# Reading a minibinder's interface with a DUF2169 protein

The starting design is an 84-residue helical minibinder set against a DUF2169 domain-containing protein from Burkholderiales. Every structure and outcome here comes from computer prediction, with no experiment behind it.

Target sequence: MFIGWKPWEVTDPDFGRLTYARGVWRGRIAALGPGAVPLEVCGSRRAPDAAALLMVRSLCARYAVWRTLLGRQLLEHLLPLREAVDSGALPPPAEPLPDIRHPGEVWPYVATEFVAVAPVGGRLTLDVGYCVMWDEEHILRARFQEGRFVELRGSTLCPQWGRMRLG

Starting design: MDREAAERLADRLLRIRERYERNGGDDESYARFLAELEEIARDSAAGEAFREFIEAMRRHAGQSRAVLHNIASKYVKSFIEAVR

In silico complex, binder last:
Amino acid sequence: MFIGWKPWEVTDPDFGRLTYARGVWRGRIAALGPGAVPLEVCGSRRAPDAAALLMVRSLCARYAVWRTLLGRQLLEHLLPLREAVDSGALPPPAEPLPDIRHPGEVWPYVATEFVAVAPVGGRLTLDVGYCVMWDEEHILRARFQEGRFVELRGSTLCPQWGRMRLG
Amino acid sequence: MDREAAERLADRLLRIRERYERNGGDDESYARFLAELEEIARDSAAGEAFREFIEAMRRHAGQSRAVLHNIASKYVKSFIEAVR
Repeated sequence: MFIGWKPWEVTDPDFGRLTYARGVWRGRIAALGPGAVPLEVCGSRRAPDAAALLMVRSLCARYAVWRTLLGRQLLEHLLPLREAVDSGALPPPAEPLPDIRHPGEVWPYVATEFVAVAPVGGRLTLDVGYCVMWDEEHILRARFQEGRFVELRGSTLCPQWGRMRLG
Repeated sequence: MDREAAERLADRLLRIRERYERNGGDDESYARFLAELEEIARDSAAGEAFREFIEAMRRHAGQSRAVLHNIASKYVKSFIEAVR
């Protein structure tokens, strides 16, 4: 009798239910801010990758420290755009750019969209995806490898996790 | 610039932008993106406004890949909207 049989599902003590589809284990994570967002980790059909889950746990434990660095990175992403608008090189946007002067002030204008762990160039890589008010065409990925912040990287208009067929 | 030439330029820029966006703004795709824009800049039909746009983009050389990706996309989109 196969009562309750779900071979593509596990329960993680920190992240709850994770389900497997198409090479990726999917769940939700609430530890990075208000509300839960998609969590995706690589792994086999049998289980999420243990090292990938460890990276997510380590991110959660240290996120307050990482937010300070990420606030600076996100402000540095905004400033060249503001300069281009202020100088007249670009037209003013429909919504005025936020008047942010300090890194910690970025966060009301930033939405966390996902956490993902997968190999990139043979190295296990964790990305935190952000939407920012001043770049509605890209998702910004804060990329970590081996316990270190590597870079803030833009991605395409359709985020990898929420990729939709565009009309 | 007459309307037909402006529409051809806008269509070409749209394709160049789409290729750059599809590749996620990596170093190779940025180099191709710039090379294609430079080719257009050498065409006398491109005009002064396009040369100014290219020079404005070049002022961001040395910025991070994420900054360049955001700025380059916005410059091209703004120019396309202005010529149409």

The binder's helix 4 lies across the target's His77, Pro80 and Leu81 and the loop from Ala89 to Pro91. Together with helix 1, it also meets a polar target loop carrying Asp135, Glu137 and His138. Each mutant is built on and compared with the working design, the best so far.

## 1. I71E/K74D/K77R

The binder's Ile71 and Lys74 both touch target Leu81. Lys74 also meets target Leu90 and pairs with Asp135, while Lys77 pairs with target Glu137. How does this redistribution of charge fare?

Prediction: binding is greatly reduced, and the model finds no reliable placement. The new acids probably suit neither the greasy leucines nor the negative Asp135.

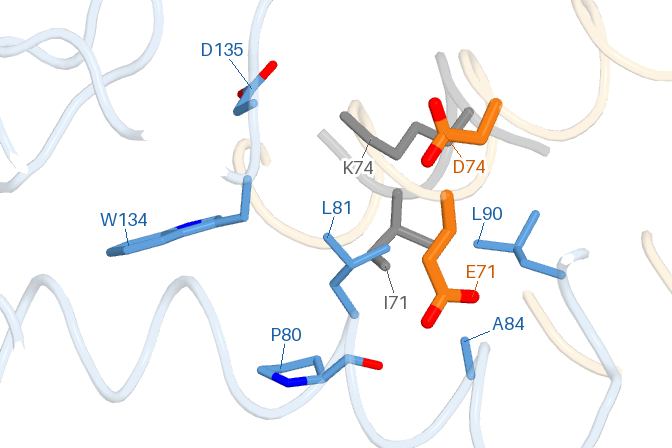
K74D and I71E are overlaid on the earlier pose near target Leu81, Leu90 and Asp135, with old side chains gray, new ones orange and target residues blue. These views use one predicted model apiece and draw its polar contacts as dashes; only those that persist from model to model count as bonds in the text.

## 2. E21R/Y75L

Binder Glu21 hydrogen-bonds to target His138 but sits near the like-charged Glu137. Binder Tyr75 rests on target Ala89 and Leu90. What follows from a charge reversal and a smaller side chain?

Prediction: binding is reduced. Arg21 pairs with target Glu137 and reaches Thr156 but leaves His138, and Leu75 keeps only Leu90. The new salt bridge apparently does not repay these losses.

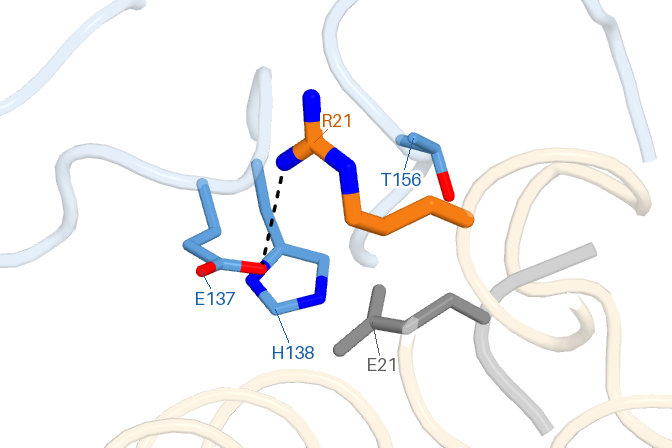
E21R is shown with target Glu137, His138 and Thr156.

## 3. A66V/H69I

Binder Ala66 nestles against target Leu152 and Arg153, with a backbone hydrogen bond to His77. Binder His69 hydrogen-bonds to target His138. Do branched hydrophobic residues suit these spots?

Prediction: a large reduction in binding, with no trustworthy pose. Valine may fit alanine's niche poorly, and isoleucine cannot make the histidine's hydrogen bond.

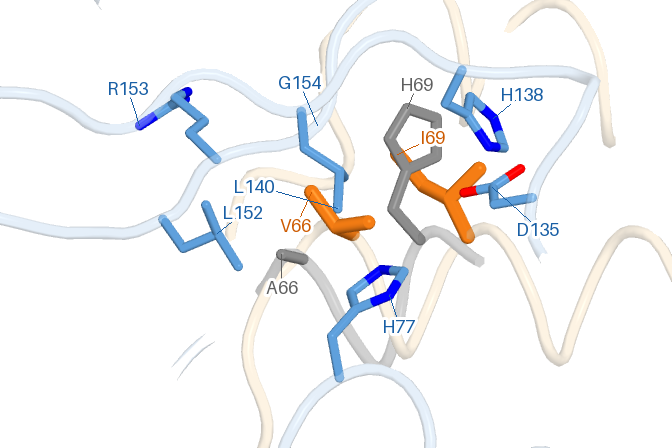
A66V and H69I are overlaid on the earlier pose beside target His77, His138 and Leu152.

## 4. N70D/I71A

Binder Asn70 lies against target His77 and Asp135, and Ile71 against target Leu81. What happens when one gains a charge and the other shrinks?

Prediction: binding is sharply reduced, and the complex becomes uncertain. Asp70 would likely repel target Asp135, while alanine offers Leu81 less surface.

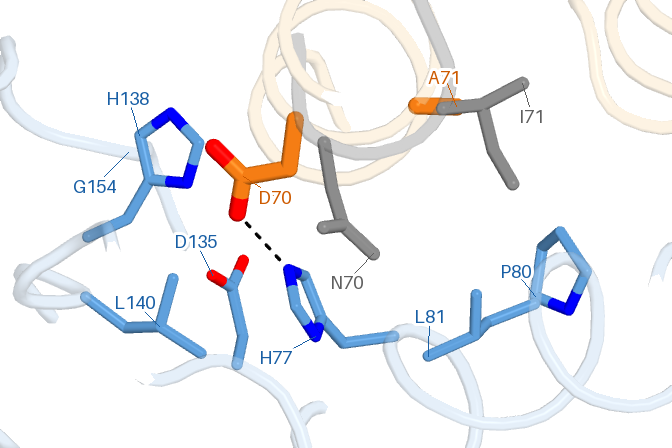
N70D and I71A appear with target His77, Leu81 and Asp135.

## 5. R17M/A66M/K74F

Binder Arg17 and Lys74 form salt bridges with target Glu137 and Asp135, respectively, and Ala66 sits by the target's Leu152. Can hydrophobic side chains take over?

Prediction: binding is much reduced, with no dependable docking. Losing both salt bridges is a plausible cause, as is crowding at position 66.

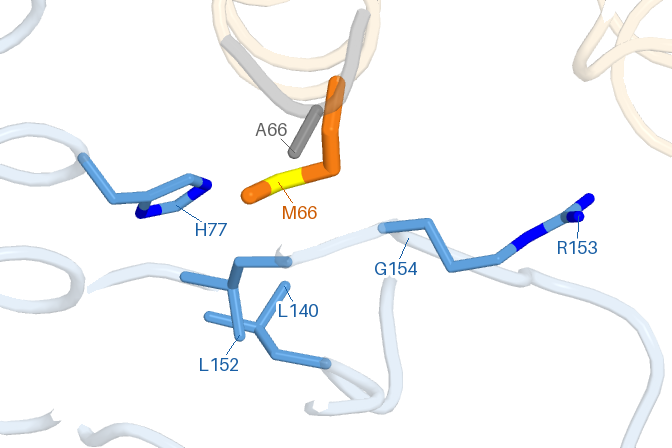
A66M is drawn among target His77, Leu152 and Arg153.

## 6. R17N/A66Q

Binder Arg17 pairs with target Glu137, and Ala66 adjoins target Leu152 and Arg153. Do neutral amides behave differently here?

Prediction: the mutant shows greatly reduced binding and no settled position. Asparagine lacks arginine's reach and charge, and glutamine may be too large for its site.

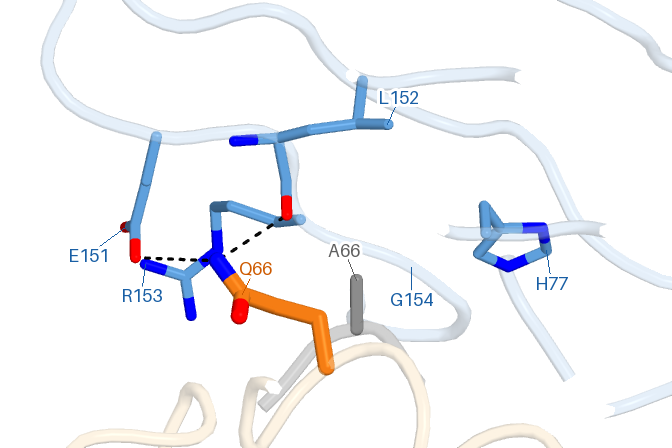
A66Q is shown near target His77, Leu152 and Arg153.

## 7. R17Y/A66Q/N70R

Along with Arg17, the partner of target Glu137, and the small Ala66, this mutant replaces binder Asn70, which touches target His77 and Asp135. What does moving the positive charge there do?

Prediction: binding is heavily reduced, leaving the pose unresolved. Arg70 could in principle pair with Asp135, but the accompanying changes obscure its own effect.

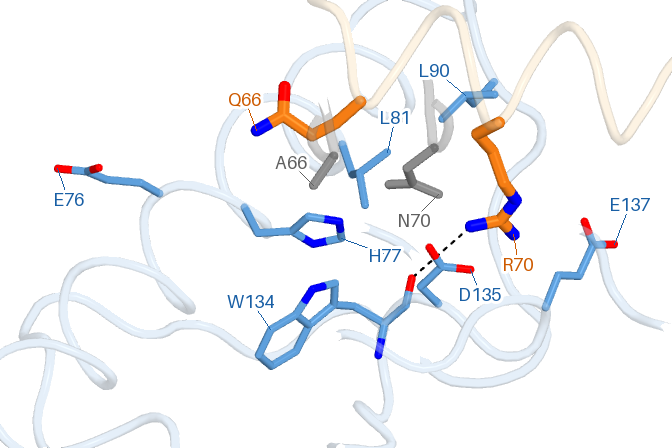
N70R and A66Q appear with target His77, Asp135 and Glu137.

## 8. E21D/A66G/K74F

Binder Glu21 bonds to target His138, Ala66 touches target Leu152, and Lys74 spans target Leu81, Leu90 and Asp135. How do two trimmed side chains and a new ring fare?

Prediction: strongly reduced binding, without a credible arrangement. Aspartate may fall short of His138, glycine can loosen a helix, and phenylalanine cannot pair with Asp135. The working design remains the starting one.

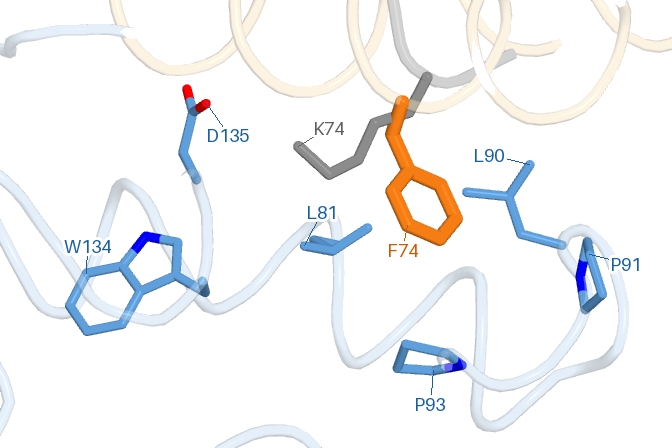
K74F is drawn beside target Leu81, Leu90 and Asp135.

## 9. H60Y/N70M

His60, on the binder's helix 3, only grazes target Pro80. Binder Asn70 contacts target His77 and Asp135. What do a larger ring and a flexible nonpolar chain bring?

Prediction: binding is greatly improved, and this becomes the working design. Tyr60 settles on target Pro80, while Met70 keeps asparagine's partners and adds Leu81. Better hydrophobic packing probably outweighs the loss of binder Ile71's contact with Leu81 and His69's bond to target His138, though neither change is tested alone.

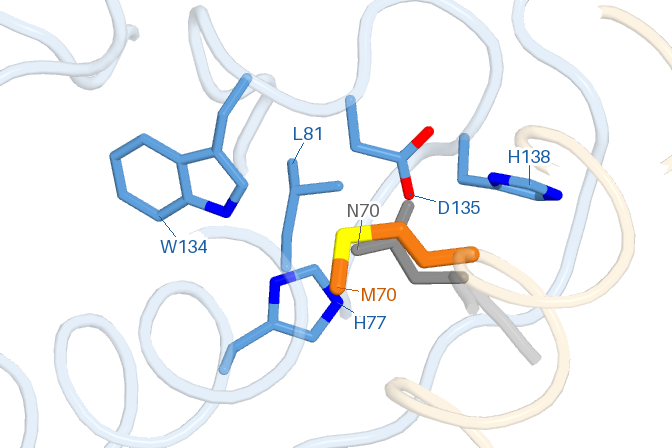
N70M is shown with target His77, Leu81 and Asp135.

## 10. F53I/K74L

Binder Phe53 brushes target Ala89. In the working design, Lys74 lies along target Leu81 and Leu90 and hydrogen-bonds to the Trp134 backbone. Can aliphatic residues do these jobs?

Prediction: binding is reduced by a wide margin. Ile53 makes no lasting contact, and Leu74 retains only Leu90. Lysine seems to serve twice, packing with its stem and bonding with its tip.

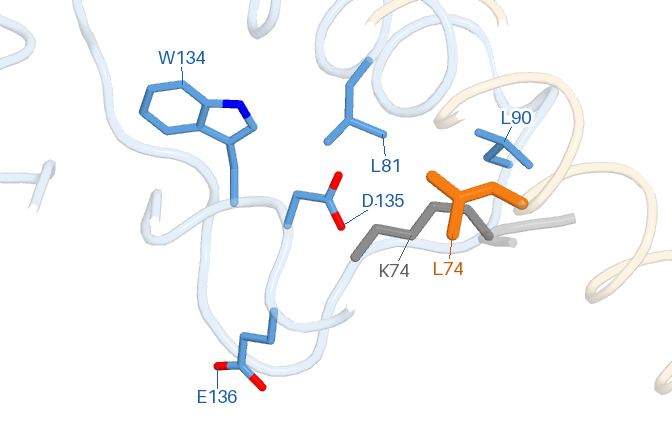
K74L appears with target Leu81, Leu90 and Trp134.

## 11. E21L/M70F

Binder Glu21 bonds to target His138, and Met70 fits among target His77, Leu81 and Asp135. What is the effect of leucine and phenylalanine here?

Prediction: binding is reduced. Phe70 adds contacts with target Trp134 and His138, and Leu21 meets target Glu137 and Thr156. However, the binder shifts, breaking the hydrogen bonds from its Ala66 and Lys74. The rigid ring may displace helix 4, so touching more residues need not mean fitting better.

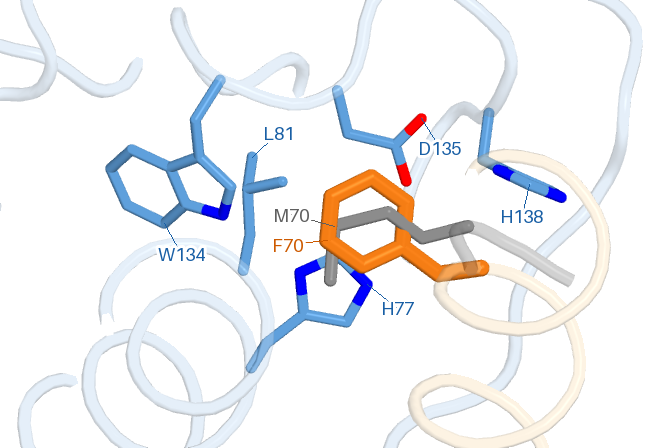
M70F is drawn among target His77, Leu81, Trp134 and His138.

## 12. E21Q/R59P/K74L

Binder Glu21 engages target His138, Arg59 has no regular partner, and Lys74 contacts target Leu81, Leu90 and Trp134. How does this combination compare?

Prediction: a steep reduction in binding. Gln21 preserves the His138 hydrogen bond, but Leu74 again gives up Leu81 and Trp134. Pro59 stays clear of the target, yet may distort helix 3.

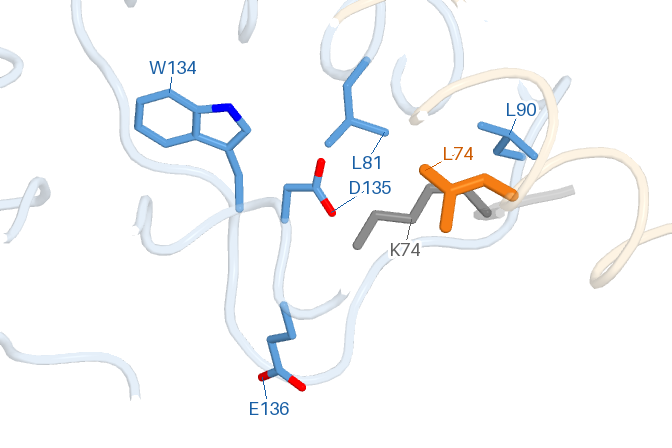
K74L is shown beside target Leu81, Leu90 and Trp134.

## 13. A10V/Q63S/S78R

Binder Ala10 makes no steady contact, Gln63 skims target Pro80, and Ser78 lightly meets target Leu90 and Pro91. What comes of altering these peripheral positions?

Prediction: binding is greatly reduced. Arg78 bonds to the backbone of target Ala89 and leans on Leu90, while neither Val10 nor Ser63 holds a contact. These small differences do not explain so large a drop.

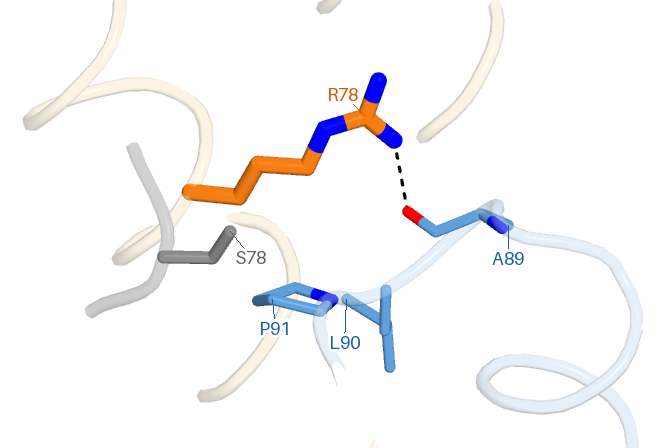
S78R appears with target Ala89, Leu90 and Pro91.

## 14. R17H/F53Y

Binder Arg17 forms its salt bridge with target Glu137, and Phe53 just reaches target Ala89. How do histidine and tyrosine perform?

Prediction: binding is much reduced. Neither new residue stays in touch with the target, and the binder moves, losing Ala66's bond to target His77 and Lys74's contact with target Leu81. This suggests that the salt bridge helps hold the pose.

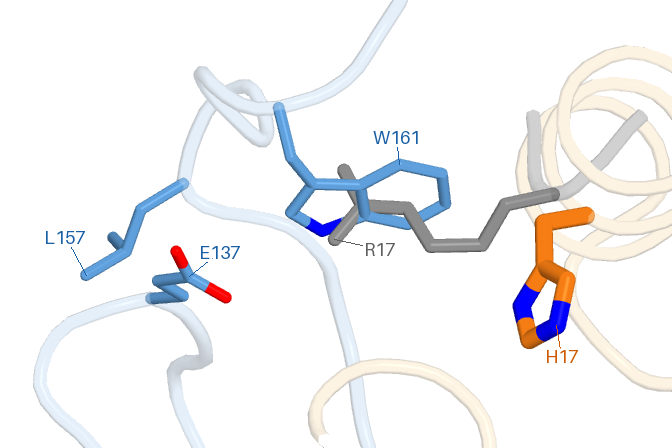
R17H is drawn near target Glu137, Leu157 and Trp161.

## 15. R51L/F53Y/I71L

Binder Arg51 has no stable target contact, while Phe53 and Ile71 make glancing ones with target Ala89 and Pro80, respectively. What does this trio do?

Prediction: binding is improved, giving a new working design. Tyr53 covers target Ala89, Leu90 and Pro91, Leu71 rests on target Leu81, and Leu51 remains off the interface. Binder Tyr60 trades target Pro80 for a hydrogen bond to Glu83, and Arg59 bonds to target Ser87. Closer seating of helix 3 probably helps. F53Y also appears in mutant 14, so its value seems to depend on context.

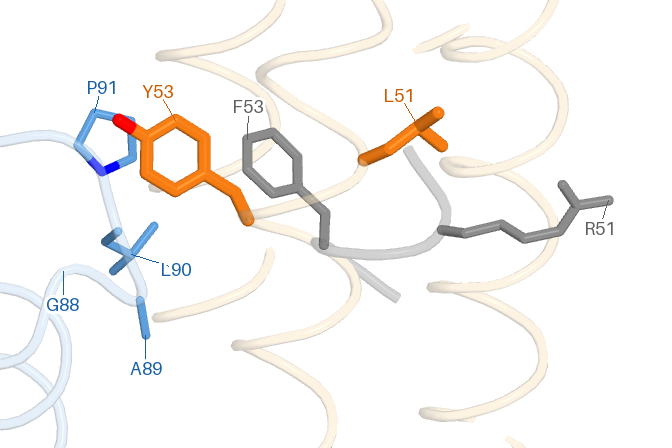
F53Y and R51L are shown with target Ala89, Leu90 and Pro91.

## 16. E21S/S73R

Binder Glu21 bonds to target His138, and Ser73 lies against target Glu137. What if the first gets shorter and the second becomes long and positive?

Prediction: binding is severely reduced, and no convincing complex emerges. Serine may not reach His138, and arginine may crowd the loop despite its complementary charge.

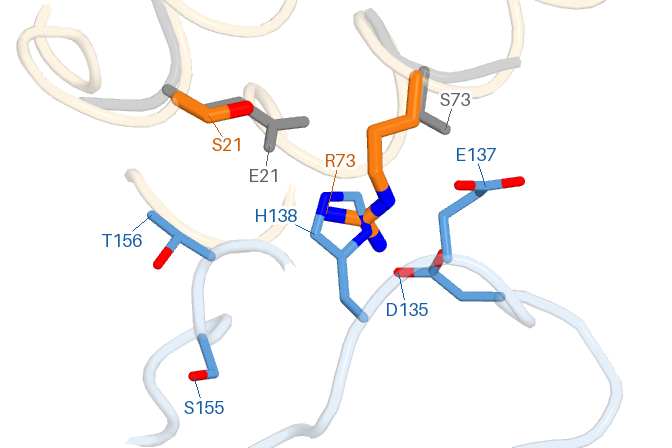
S73R and E21S are overlaid on the earlier pose near target Asp135, Glu137 and His138.

## 17. Y60F/Q63F

Binder Tyr60 hydrogen-bonds to target Glu83 and the Ala84 backbone while packing against Ala84 and Ala89. Binder Gln63 touches target Pro80. How do two phenylalanines compare?

Prediction: reduced binding. Both rings keep the packing, but Phe60 cannot make tyrosine's hydrogen bonds, and binder Arg59 releases target Ser87. The missing hydroxyl is the likeliest cause.

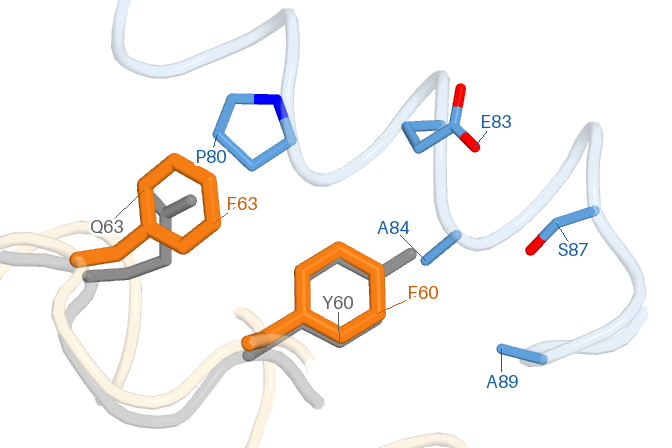
Y60F and Q63F appear with target Pro80, Glu83, Ala84 and Ala89.

## What this target wants

The best design is mutant 15, carrying R51L/F53Y/H60Y/N70M/I71L. Its predicted binding is greatly improved over the start, and its interface is modelled with confidence.

Final design: MDREAAERLADRLLRIRERYERNGGDDESYARFLAELEEIARDSAAGEAFLEYIEAMRRYAGQSRAVLHMLASKYVKSFIEAVR

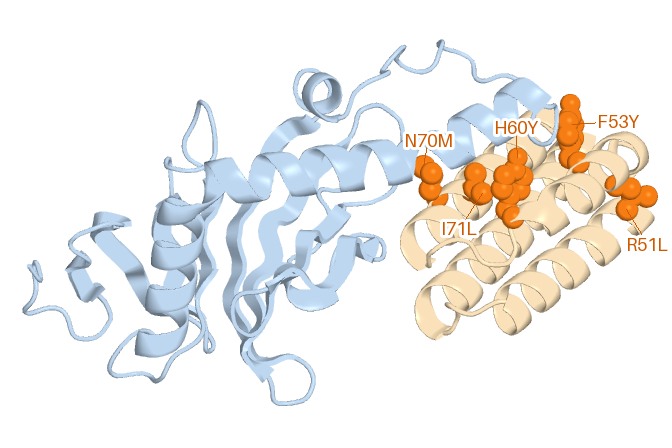
The whole final complex shows the target in pale blue, the binder in pale orange and the changed side chains as orange spheres.

The predictions favor a well-fitted hydrophobic center. Binder Val67, Met70 and Leu71 cover the target's His77, Pro80 and Leu81, while Tyr53, Met57 and Tyr75 cover its Ala89 to Pro91 loop. Tyrosine at binder position 60 adds both packing and hydrogen bonds around target Glu83 and Ala84.

Around that center, they favor long polar side chains: binder Arg17 for target Glu137, Glu21 for target His138, and Lys74 for the target's leucines and Trp134 backbone. Small residues remain preferred at binder positions 66 and 73.

The predictions argue against acids at binder positions 70, 71 and 74, replacing Arg17, Ala66 or Lys74, a bulky ring at 70, and proline in helix 3. Because every mutant combines changes, these preferences for individual positions remain inferences.